Client: A proline sits in a loop at the binding site, flanked by serines. It belongs to the target, primosomal replication protein N from Betaproteobacteria, and I want to understand what suits the surface around it.

The target sequence: MSTNKVDLFATITAKEVLRYSPSGMPVLKFSVEHGSEQMEAKNQRRVMLNLDCVVLGDKAVELDQIEVGQTLSLCGFLMNKGVRSKWPVFNVQGFDKN

The starting binder: SSEEEEEEELDKLRERLLKKYYKKGKKAVEKKKRGGKVDKKEIRKLIKKLRKYIKIMKDDVFQDIMASEAEELIRELEEILNQ

Predicted starting complex, target first:
């Protein structure tokens, strides 16, 4: 199994409308922001991150019920938004409320 | 803006048409699975339509999922043509 795993504490900043693929797969696009302080080369750095996300299936339906402003523990993987895009999207596979 | 509204309407049309041809393709696959006869000329036409709409989809994660599902259906339809 090739490694592409991201765990992130983040707050939902926006949600799009829950949509369904042609096969009936639920798809929810949403945005998050993450803020933290991280140690890098013995220096403390303030980190701010805004990230576009997507979640599929039952987890999409579940996340659609969570309000903007909630902080979640997210797990998933990164990919490009599409074949021609260099911009990442965080494909969320699971989440927990904090 | 009027340009944003036109583009949004065009995207909705593209998605609707891809969904339409996807449903037709799935019906053909199900008919073949039941032992029914299928029109190979119509299958070739469906494949062309699906490929057309996949090619003009925007670089968007939702449309990428639609395209991926349509590509899988195309593989199923091509399998029918090879029998």
């Amino acid at each position: 199994m090739s490694t592409n795993k991201v765990d992130l504490f983040a707050t939902i900043t926006a949600k799009e409308v829950l949509r369904y693929s042609p096969s009936g797969m639920p798809v929810l696009k949403f945005s998050v922001e993450h803020g933290s302080e991280q140690m890098e080369a013995k220096n403390q750095r303030r980190v701010m991150l805004n990230l576009d996300c997507v979640v599929l299936g039952d987890k999409a339906v579940e996340l659609d019920q969570i309000e903007v402003g909630q902080t979640l523990s997210l797990c998933g993987f990164l990919m490009n938004k599409g074949v021609r895009s260099k911009w990442p999207v965080f494909n969320v596979q699971g989440f927990d409320k904090n | 803006s009027s340009e944003e509204e036109e583009e949004e309407e065009l995207d909705k049309l593209r998605e609707r048409l891809l969904k339409k041809y996807y449903k037709k393709g799935k019906k053909a696959v199900e008919k073949k699975k039941r032992g029914g006869k299928v029109d190979k000329k119509e299958i070739r036409k469906l494949i062309k339509k699906l490929r057309k709409y996949i090619k003009i989809m925007k670089d968007d994660v939702f449309q990428d999922i639609m395209a991926s599902e349509a590509e899988e259906l195309i593989r199923e339809l091509e399998e029918i043509l090879n029998q």

Consultant: Every structure here is a computed model of the binder with its target, and every outcome is a prediction rather than a measurement. Each variant is built on the best design so far, the incumbent, and compared with it.

Client: The binder's Glu15 pairs with target Arg19, Asp59 grips the target's Gly82 to Ser85 loop, Val61 touches target Lys29 and Val54, and Glu69 hydrogen-bonds to target Ser21 and Ser23. Would Glu15Asp, Asp59Ser, Val61Ile and Glu69Phe likely compromise the hold?

Consultant: Yes, likely severely. No reliable pose emerges. Several polar contacts are disturbed at once, so no single mutation can be blamed.

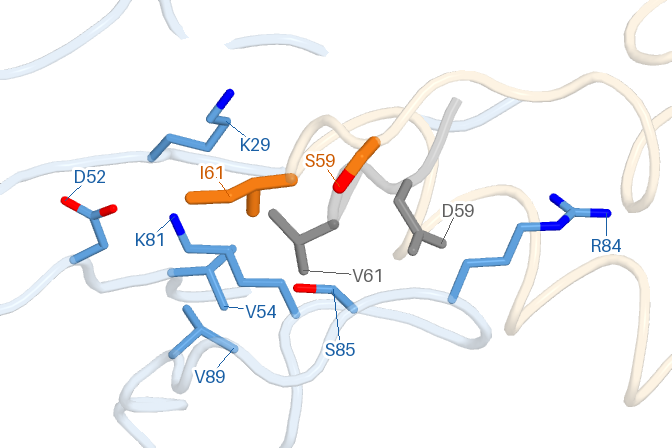
Val61Ile and Asp59Ser near target Lys29, Val54, Arg84 and Ser85, with old side chains gray, new ones orange and target residues blue. These views use one predicted model apiece and draw its polar contacts as dashes; the text follows the consensus of the predictions, so the two can differ.

Client: The binder's Phe62 rests on target Arg19, Tyr20, Ser21 and Val27. Does Phe62Glu, with Glu69Tyr at the serine contact, raise, lower or preserve binding?

Consultant: It lowers predicted binding sharply, leaving the placement uncertain. A charge probably suits the ring's seat poorly, and tyrosine cannot copy a carboxylate's hydrogen bonding.

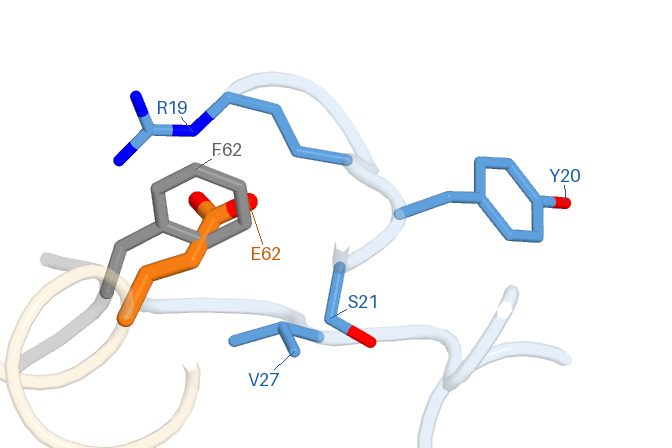
Phe62Glu, overlaid on the earlier pose, beside target Arg19, Tyr20, Ser21 and Val27.

Client: The binder's Asp60 forms a salt bridge with target Lys29. Is Asp60Thr, with Val61Leu, Phe62Ile and Glu69Asn at the contacts already described, expected to increase affinity?

Consultant: No; a large decrease is expected, with no dependable complex. Losing both acids and the aromatic ring may remove too much support.

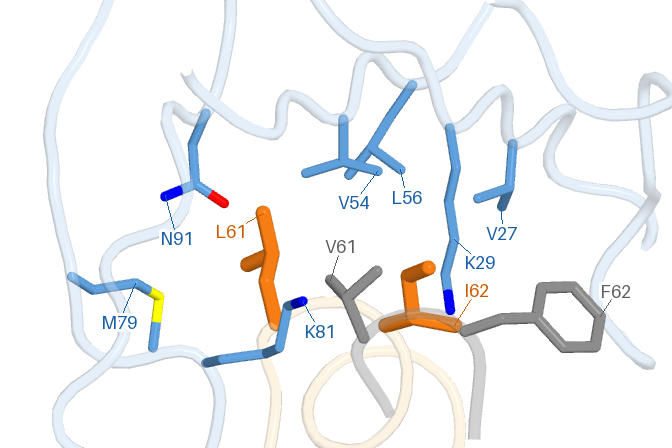
Phe62Ile and Val61Leu among target Val27, Lys29, Val54 and Leu56.

Client: The binder's Lys24 has no steady target contact, while Val61 touches target Lys29 and Val54. How does Lys24Leu with Val61Ile rank against the incumbent?

Consultant: The variant appears stronger and becomes the incumbent. Ile61 additionally reaches target Met79 and Val89, and keeps the backbone hydrogen bond to target Lys81. That hydrophobic packing may help, though Leu24 could contribute without touching the target.

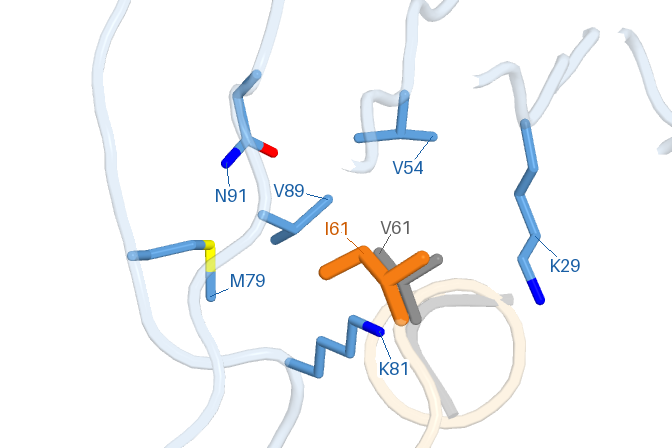
Val61Ile beside target Lys29, Val54, Met79, Lys81 and Val89.

Client: Neither Lys31 nor Glu42 of the binder steadily touches the target. Would Lys31Arg with Glu42Leu likely weaken the hold?

Consultant: Unlikely; the hold probably stays about the same, and the incumbent remains. Both positions stay off the interface. A salt bridge between binder Asp59 and target Arg84 disappears at no apparent cost.

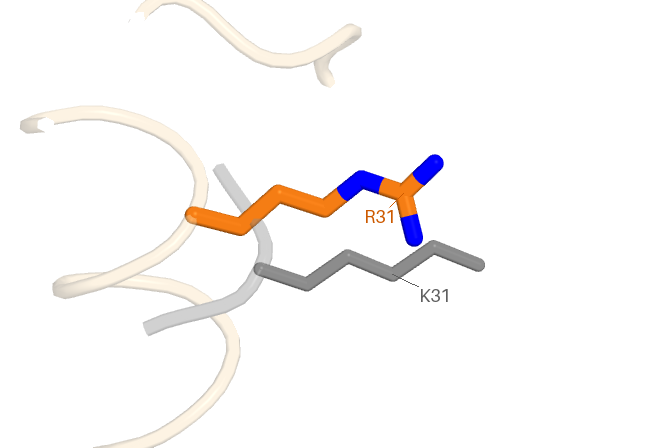
Lys31Arg, with no target residue close enough to draw.

Client: The binder's Lys19 touches target Pro22 and hydrogen-bonds to the backbone of target Tyr20; its Gln63 has no steady contact. Does Lys19Tyr with Gln63Gly raise, lower or preserve binding?

Consultant: It roughly preserves predicted binding, so neither is kept. Tyr19 retains those contacts and adds target Ser21, but hydrogen bonds to the backbone around target Arg84 and Ser85 are lost. Glycine, which tends to loosen helices, might be cancelling a gain.

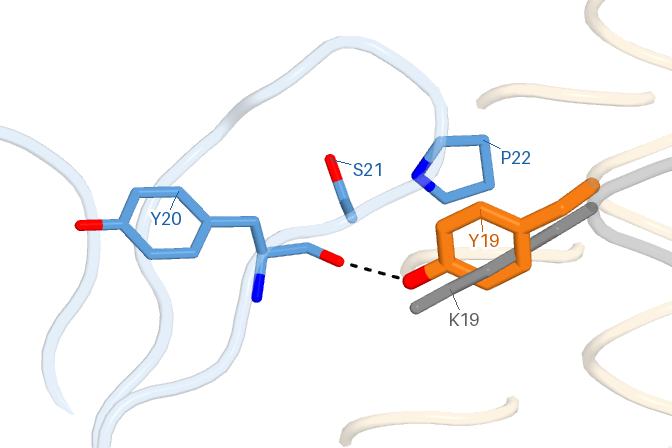
Lys19Tyr against target Tyr20, Ser21 and Pro22.

Client: The binder's Met66 also lies on target Pro22. Is Met66Tyr expected to increase affinity alongside Asp59Ala at the loop grip, Phe62Tyr at the aromatic seat and Glu69Ala at the serines?

Consultant: No; a steep decrease is expected, and no convincing pose forms. Alanine cannot replace either acid's side-chain hydrogen bonds, which may be explanation enough.

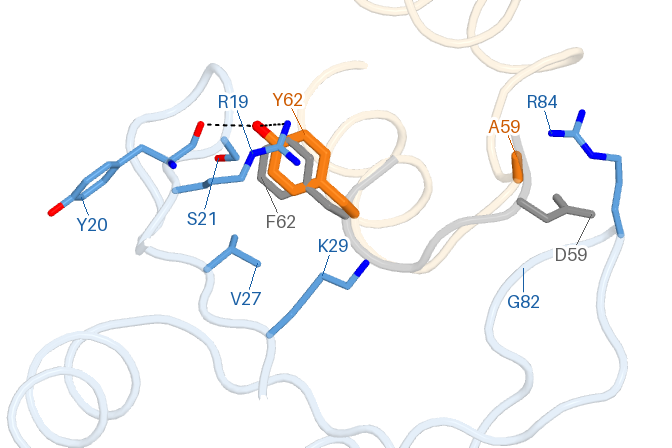
Phe62Tyr and Asp59Ala near target Arg19, Val27, Gly82 and Arg84.

Client: The binder's Lys45 has no steady contact, and Glu69 holds target Ser21 and Ser23. Which binds more strongly, Lys45Phe with Glu69Asp or the incumbent?

Consultant: The incumbent, by prediction. Asp69 still bonds to both serines and touches target Pro22, but binder Lys19 slips off that proline and binder Met57 loses a backbone bond to target Arg84. The shorter acid may shift the binder, although Phe45 could also matter.

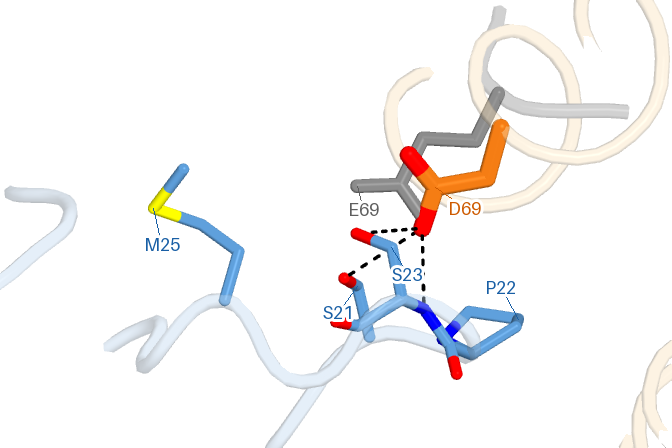
Glu69Asp beside target Ser21, Pro22, Ser23 and Met25.

Client: Would Asp59Leu with Glu69Arg, replacing the acids that bond to the target's Arg84 and Ser23 loops, likely compromise the hold?

Consultant: Yes, likely by a wide margin; the model finds no trustworthy arrangement. Neither side chain accepts hydrogen bonds as a carboxylate does. Every variant so far without an acid at binder position 69 has lost its pose, though always with other mutations present.

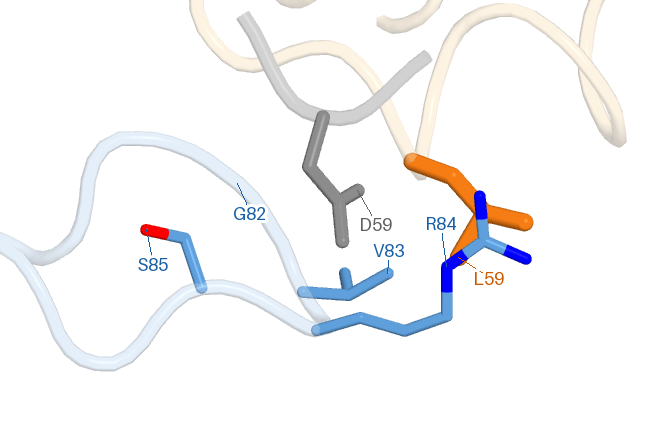
Asp59Leu, overlaid on the earlier pose, at target Gly82, Val83, Arg84 and Ser85.

Client: The binder's Asp11 makes no steady contact, and Lys19 meets target Tyr20 and Pro22. Does Asp11Asn with Lys19Tyr raise, lower or preserve binding?

Consultant: It raises predicted binding, and both are carried forward. Tyr19 again bonds to the target's Tyr20 backbone and covers Ser21 and Pro22, while the salt bridge to target Arg84 goes. Aromatic rings stack well on proline, a plausible benefit, but the noncontacting Asn11 may share the credit.

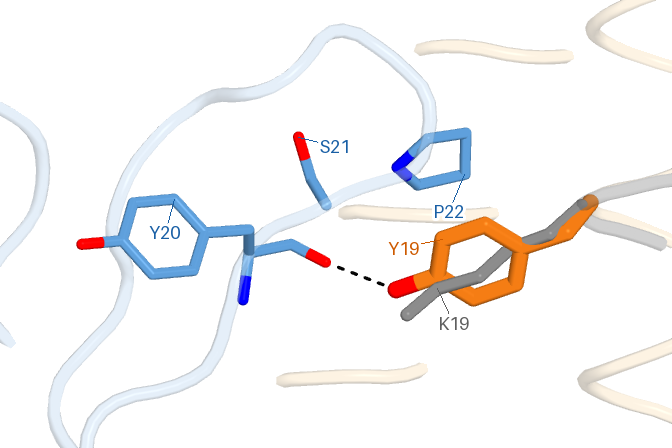
Lys19Tyr alongside target Tyr20, Ser21 and Pro22.

Client: Is Tyr19Asp at that proline contact expected to increase affinity, together with Glu15Asp at the salt bridge to target Arg19?

Consultant: No; a large decrease is expected. Asp15 keeps the bridge, but Asp19 only grazes target Pro22 and loses the backbone bond. That lost coverage seems the likelier cause.

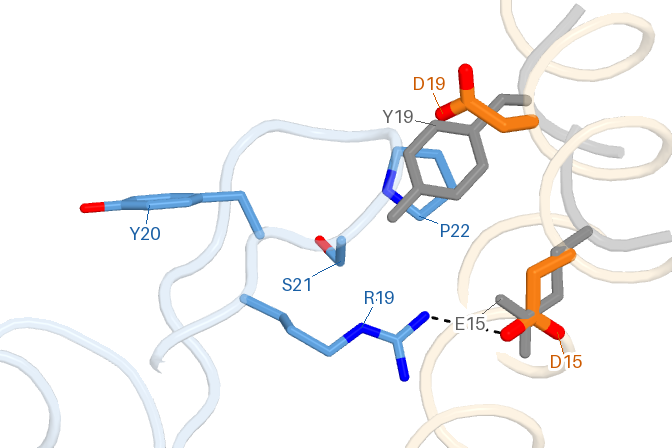
Tyr19Asp and Glu15Asp facing target Arg19, Tyr20, Ser21 and Pro22.

Client: The binder's Tyr19 covers target Ser21 and Pro22, and Leu24 has no steady contact. How does reverting both, Tyr19Lys and Leu24Lys, compare with the incumbent?

Consultant: The incumbent is predicted to bind more strongly. Lys19 gives up target Ser21, and binder Asp59 regains its bridge to target Arg84 without rescuing the variant. At least one of the reverted residues seems to have been useful.

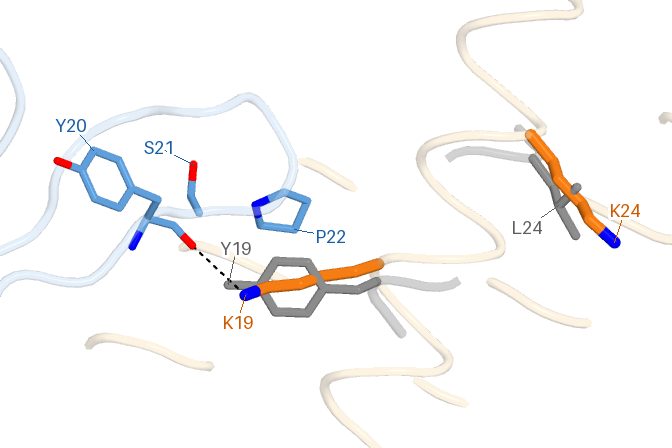
Tyr19Lys and Leu24Lys, with target Tyr20, Ser21 and Pro22.

Client: The binder's Tyr19 and Phe62 both meet the target around Tyr20 and Ser21. Would Tyr19Trp with Phe62Tyr likely compromise the hold?

Consultant: Yes, it likely would. Trp19 keeps the packing but loses the bond to the target's Tyr20 backbone. Tyr62 bonds there instead, but leaves target Ser21. Aromatic character alone seems insufficient; the exact fit probably matters.

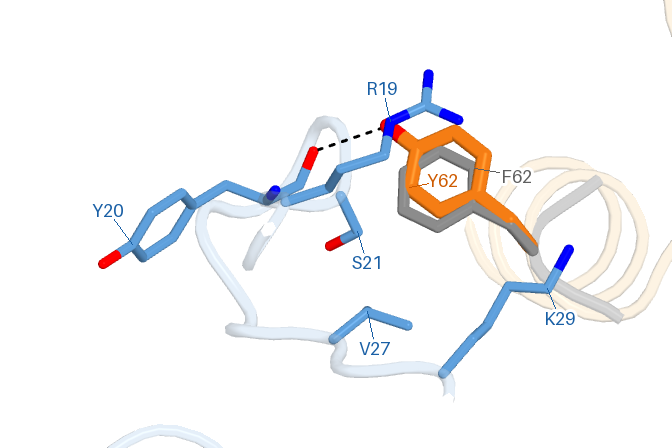
Phe62Tyr among target Arg19, Tyr20, Ser21, Val27 and Lys29.

Client: The binder's Ile61 touches target Lys29, Val54, Met79, Lys81 and Val89, and Asp64 touches target Gly82. Does Ile61His with Asp64Ser raise, lower or preserve binding?

Consultant: It lowers predicted binding. His61 gains a hydrogen bond to target Asn91 but stops packing against the lysines, and Ser64 merely brushes target Lys81. A polar ring may sit poorly on this largely hydrophobic patch.

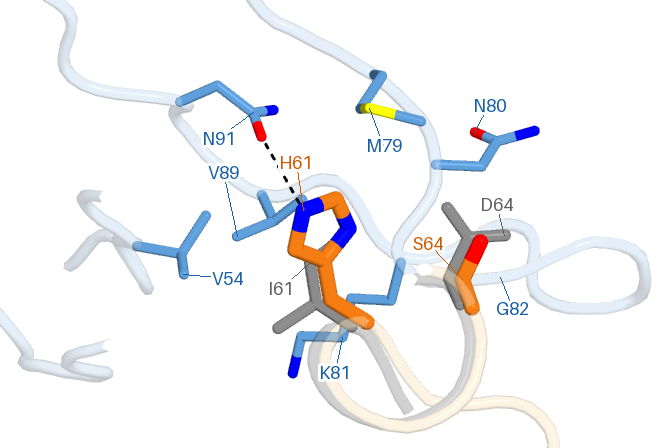
Ile61His and Asp64Ser near target Val54, Met79, Lys81, Gly82 and Asn91.

Client: The binder's Lys55 and Met57 skim target Arg84, Asp59 bonds to the target's Arg84 and Ser85 backbone, and Ile65 touches target Val27 and Leu56. Are Lys55Leu, Met57Phe, Asp59Glu and Ile65Phe together expected to increase affinity?

Consultant: No; a decrease is expected. Phe65 additionally reaches target Ser21 and Met25, but Leu55 and Phe57 make no steady contact, and Glu59 only rests on target Ser85. The lost loop bonds may outweigh the added packing.

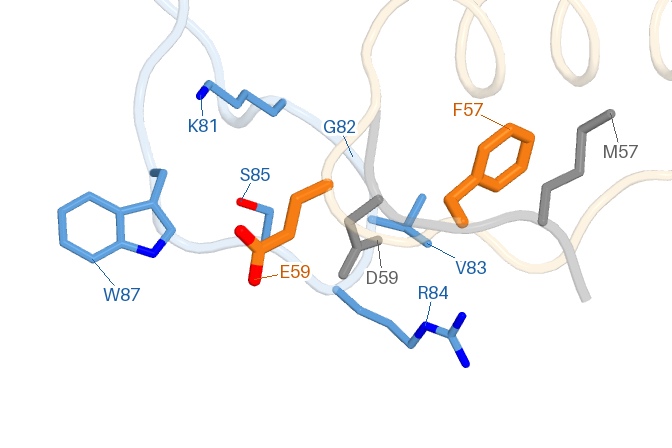
Asp59Glu and Met57Phe by target Gly82, Val83, Arg84 and Ser85.

Client: The binder's Tyr53, Ile56 and Asn82 have no steady target contact, while Ile61 covers the patch around target Val54. How do Tyr53Val, Ile56Leu, Ile61Ala and Asn82Ala together rank against the incumbent?

Consultant: The variant appears stronger and takes over. Ala61 touches only target Val54, without the backbone bond to target Lys81, and the others remain off the interface. The contacts do not explain the gain, but filling that patch is apparently optional.

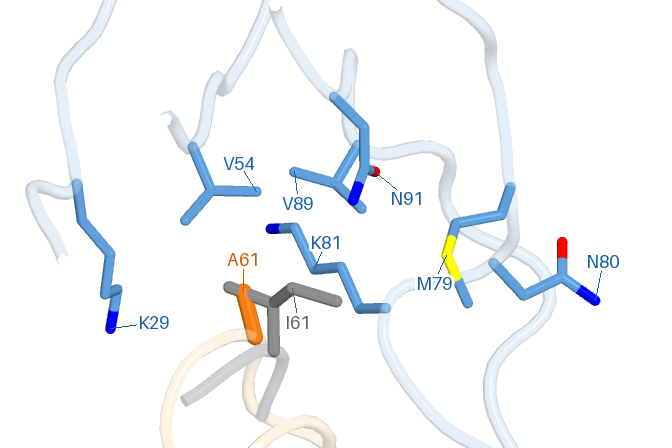
Ile61Ala near target Lys29, Val54, Met79 and Val89.

Client: The binder's Glu15 pairs with target Arg19, and its Tyr22 lies on target Pro22 and Ser23. Would Glu15Phe with Tyr22Ser likely compromise the hold?

Consultant: Yes, likely a great deal. Phe15 hardly reaches the arginine, and binder Ser22 touches only the proline. A new bond from binder Lys26 to that proline's backbone seems poor compensation for a salt bridge and a ring.

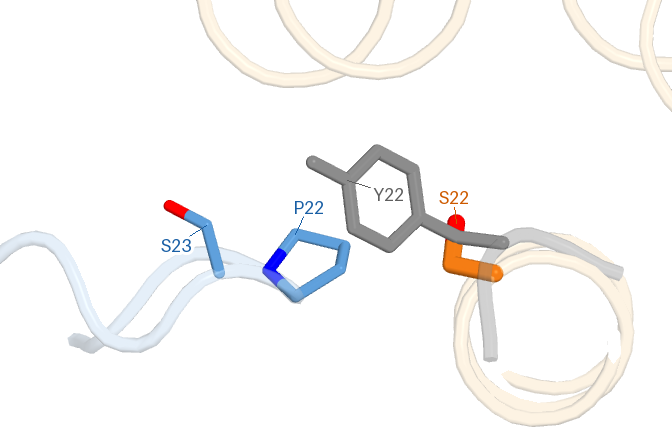
Tyr22Ser beside target Pro22 and Ser23.

Client: The binder's Tyr19 covers target Ser21 and Pro22, and Met57 skims target Arg84. Does Tyr19Lys with Met57Phe raise, lower or preserve binding?

Consultant: It lowers predicted binding. Lys19 again leaves target Ser21, Phe57 has no steady contact, and binder Asp59 releases target Gly82 and Arg84. Either loop could account for the loss.

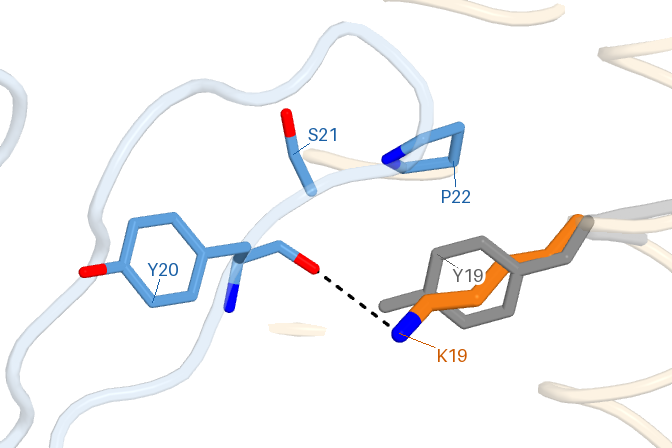
Tyr19Lys next to target Tyr20, Ser21 and Pro22.

Client: Is Glu15Lys at the bridge to target Arg19, with Asp59Glu at the grip on target Gly82, Arg84 and Ser85, expected to increase affinity?

Consultant: No; a large decrease is expected. Glu59 bonds along the target's loop backbone and forms a salt bridge with Arg84, but Lys15 puts a positive charge beside target Arg19. That repulsion is the likelier culprit.

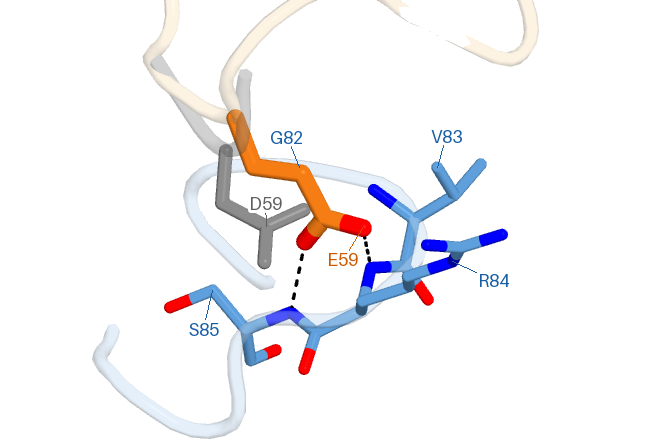
Asp59Glu against target Gly82, Val83, Arg84 and Ser85.

Client: Which design is best overall, and what does this target want?

Consultant: The best carries Asp11Asn, Lys19Tyr, Lys24Leu, Tyr53Val, Ile56Leu, Val61Ala and Asn82Ala relative to the start. It is predicted to bind far better, with a confidently modelled interface.

Its sequence: SSEEEEEEELNKLRERLLYKYYKLGKKAVEKKKRGGKVDKKEIRKLIKKLRKVIKLMKDDAFQDIMASEAEELIRELEEILAQ

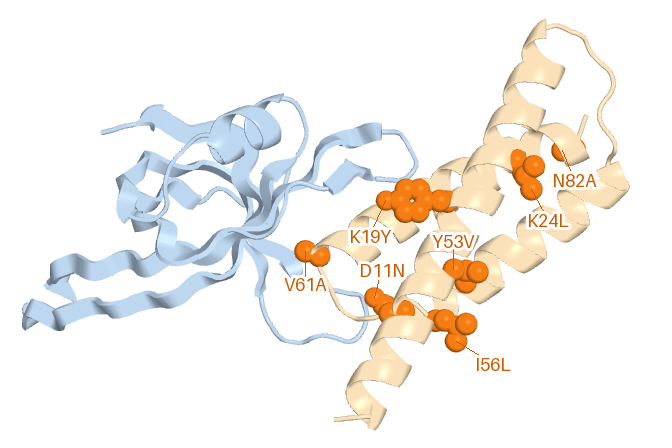
The whole final complex, with the target pale blue, the binder pale orange and side chains that differ from the start as orange spheres.

Consultant: The predictions favor surrounding the target's Pro22 loop with binder Tyr19, Tyr22 and Met66, while Glu69 hydrogen-bonds to the flanking serines. On the target's neighboring strands, they favor binder Phe62 over Arg19 through Ser21 and Val27, with Ile65 against Val27 and Leu56. Binder position 61 suits a nonpolar side chain at target Val54, and alanine suffices.

Acids hold the edges: binder Glu15 against target Arg19, Asp60 against target Lys29, and Asp59 at the backbone of the target's Arg84 loop, where a salt bridge appears dispensable.

The predictions argue against removing the acids at binder positions 59 and 69, placing a positive charge at 15, or trading the rings at 19, 22 and 62 for small or charged side chains. Because mutations always come in groups here, these preferences are inferences, and extra contacts alone do not guarantee stronger predicted binding.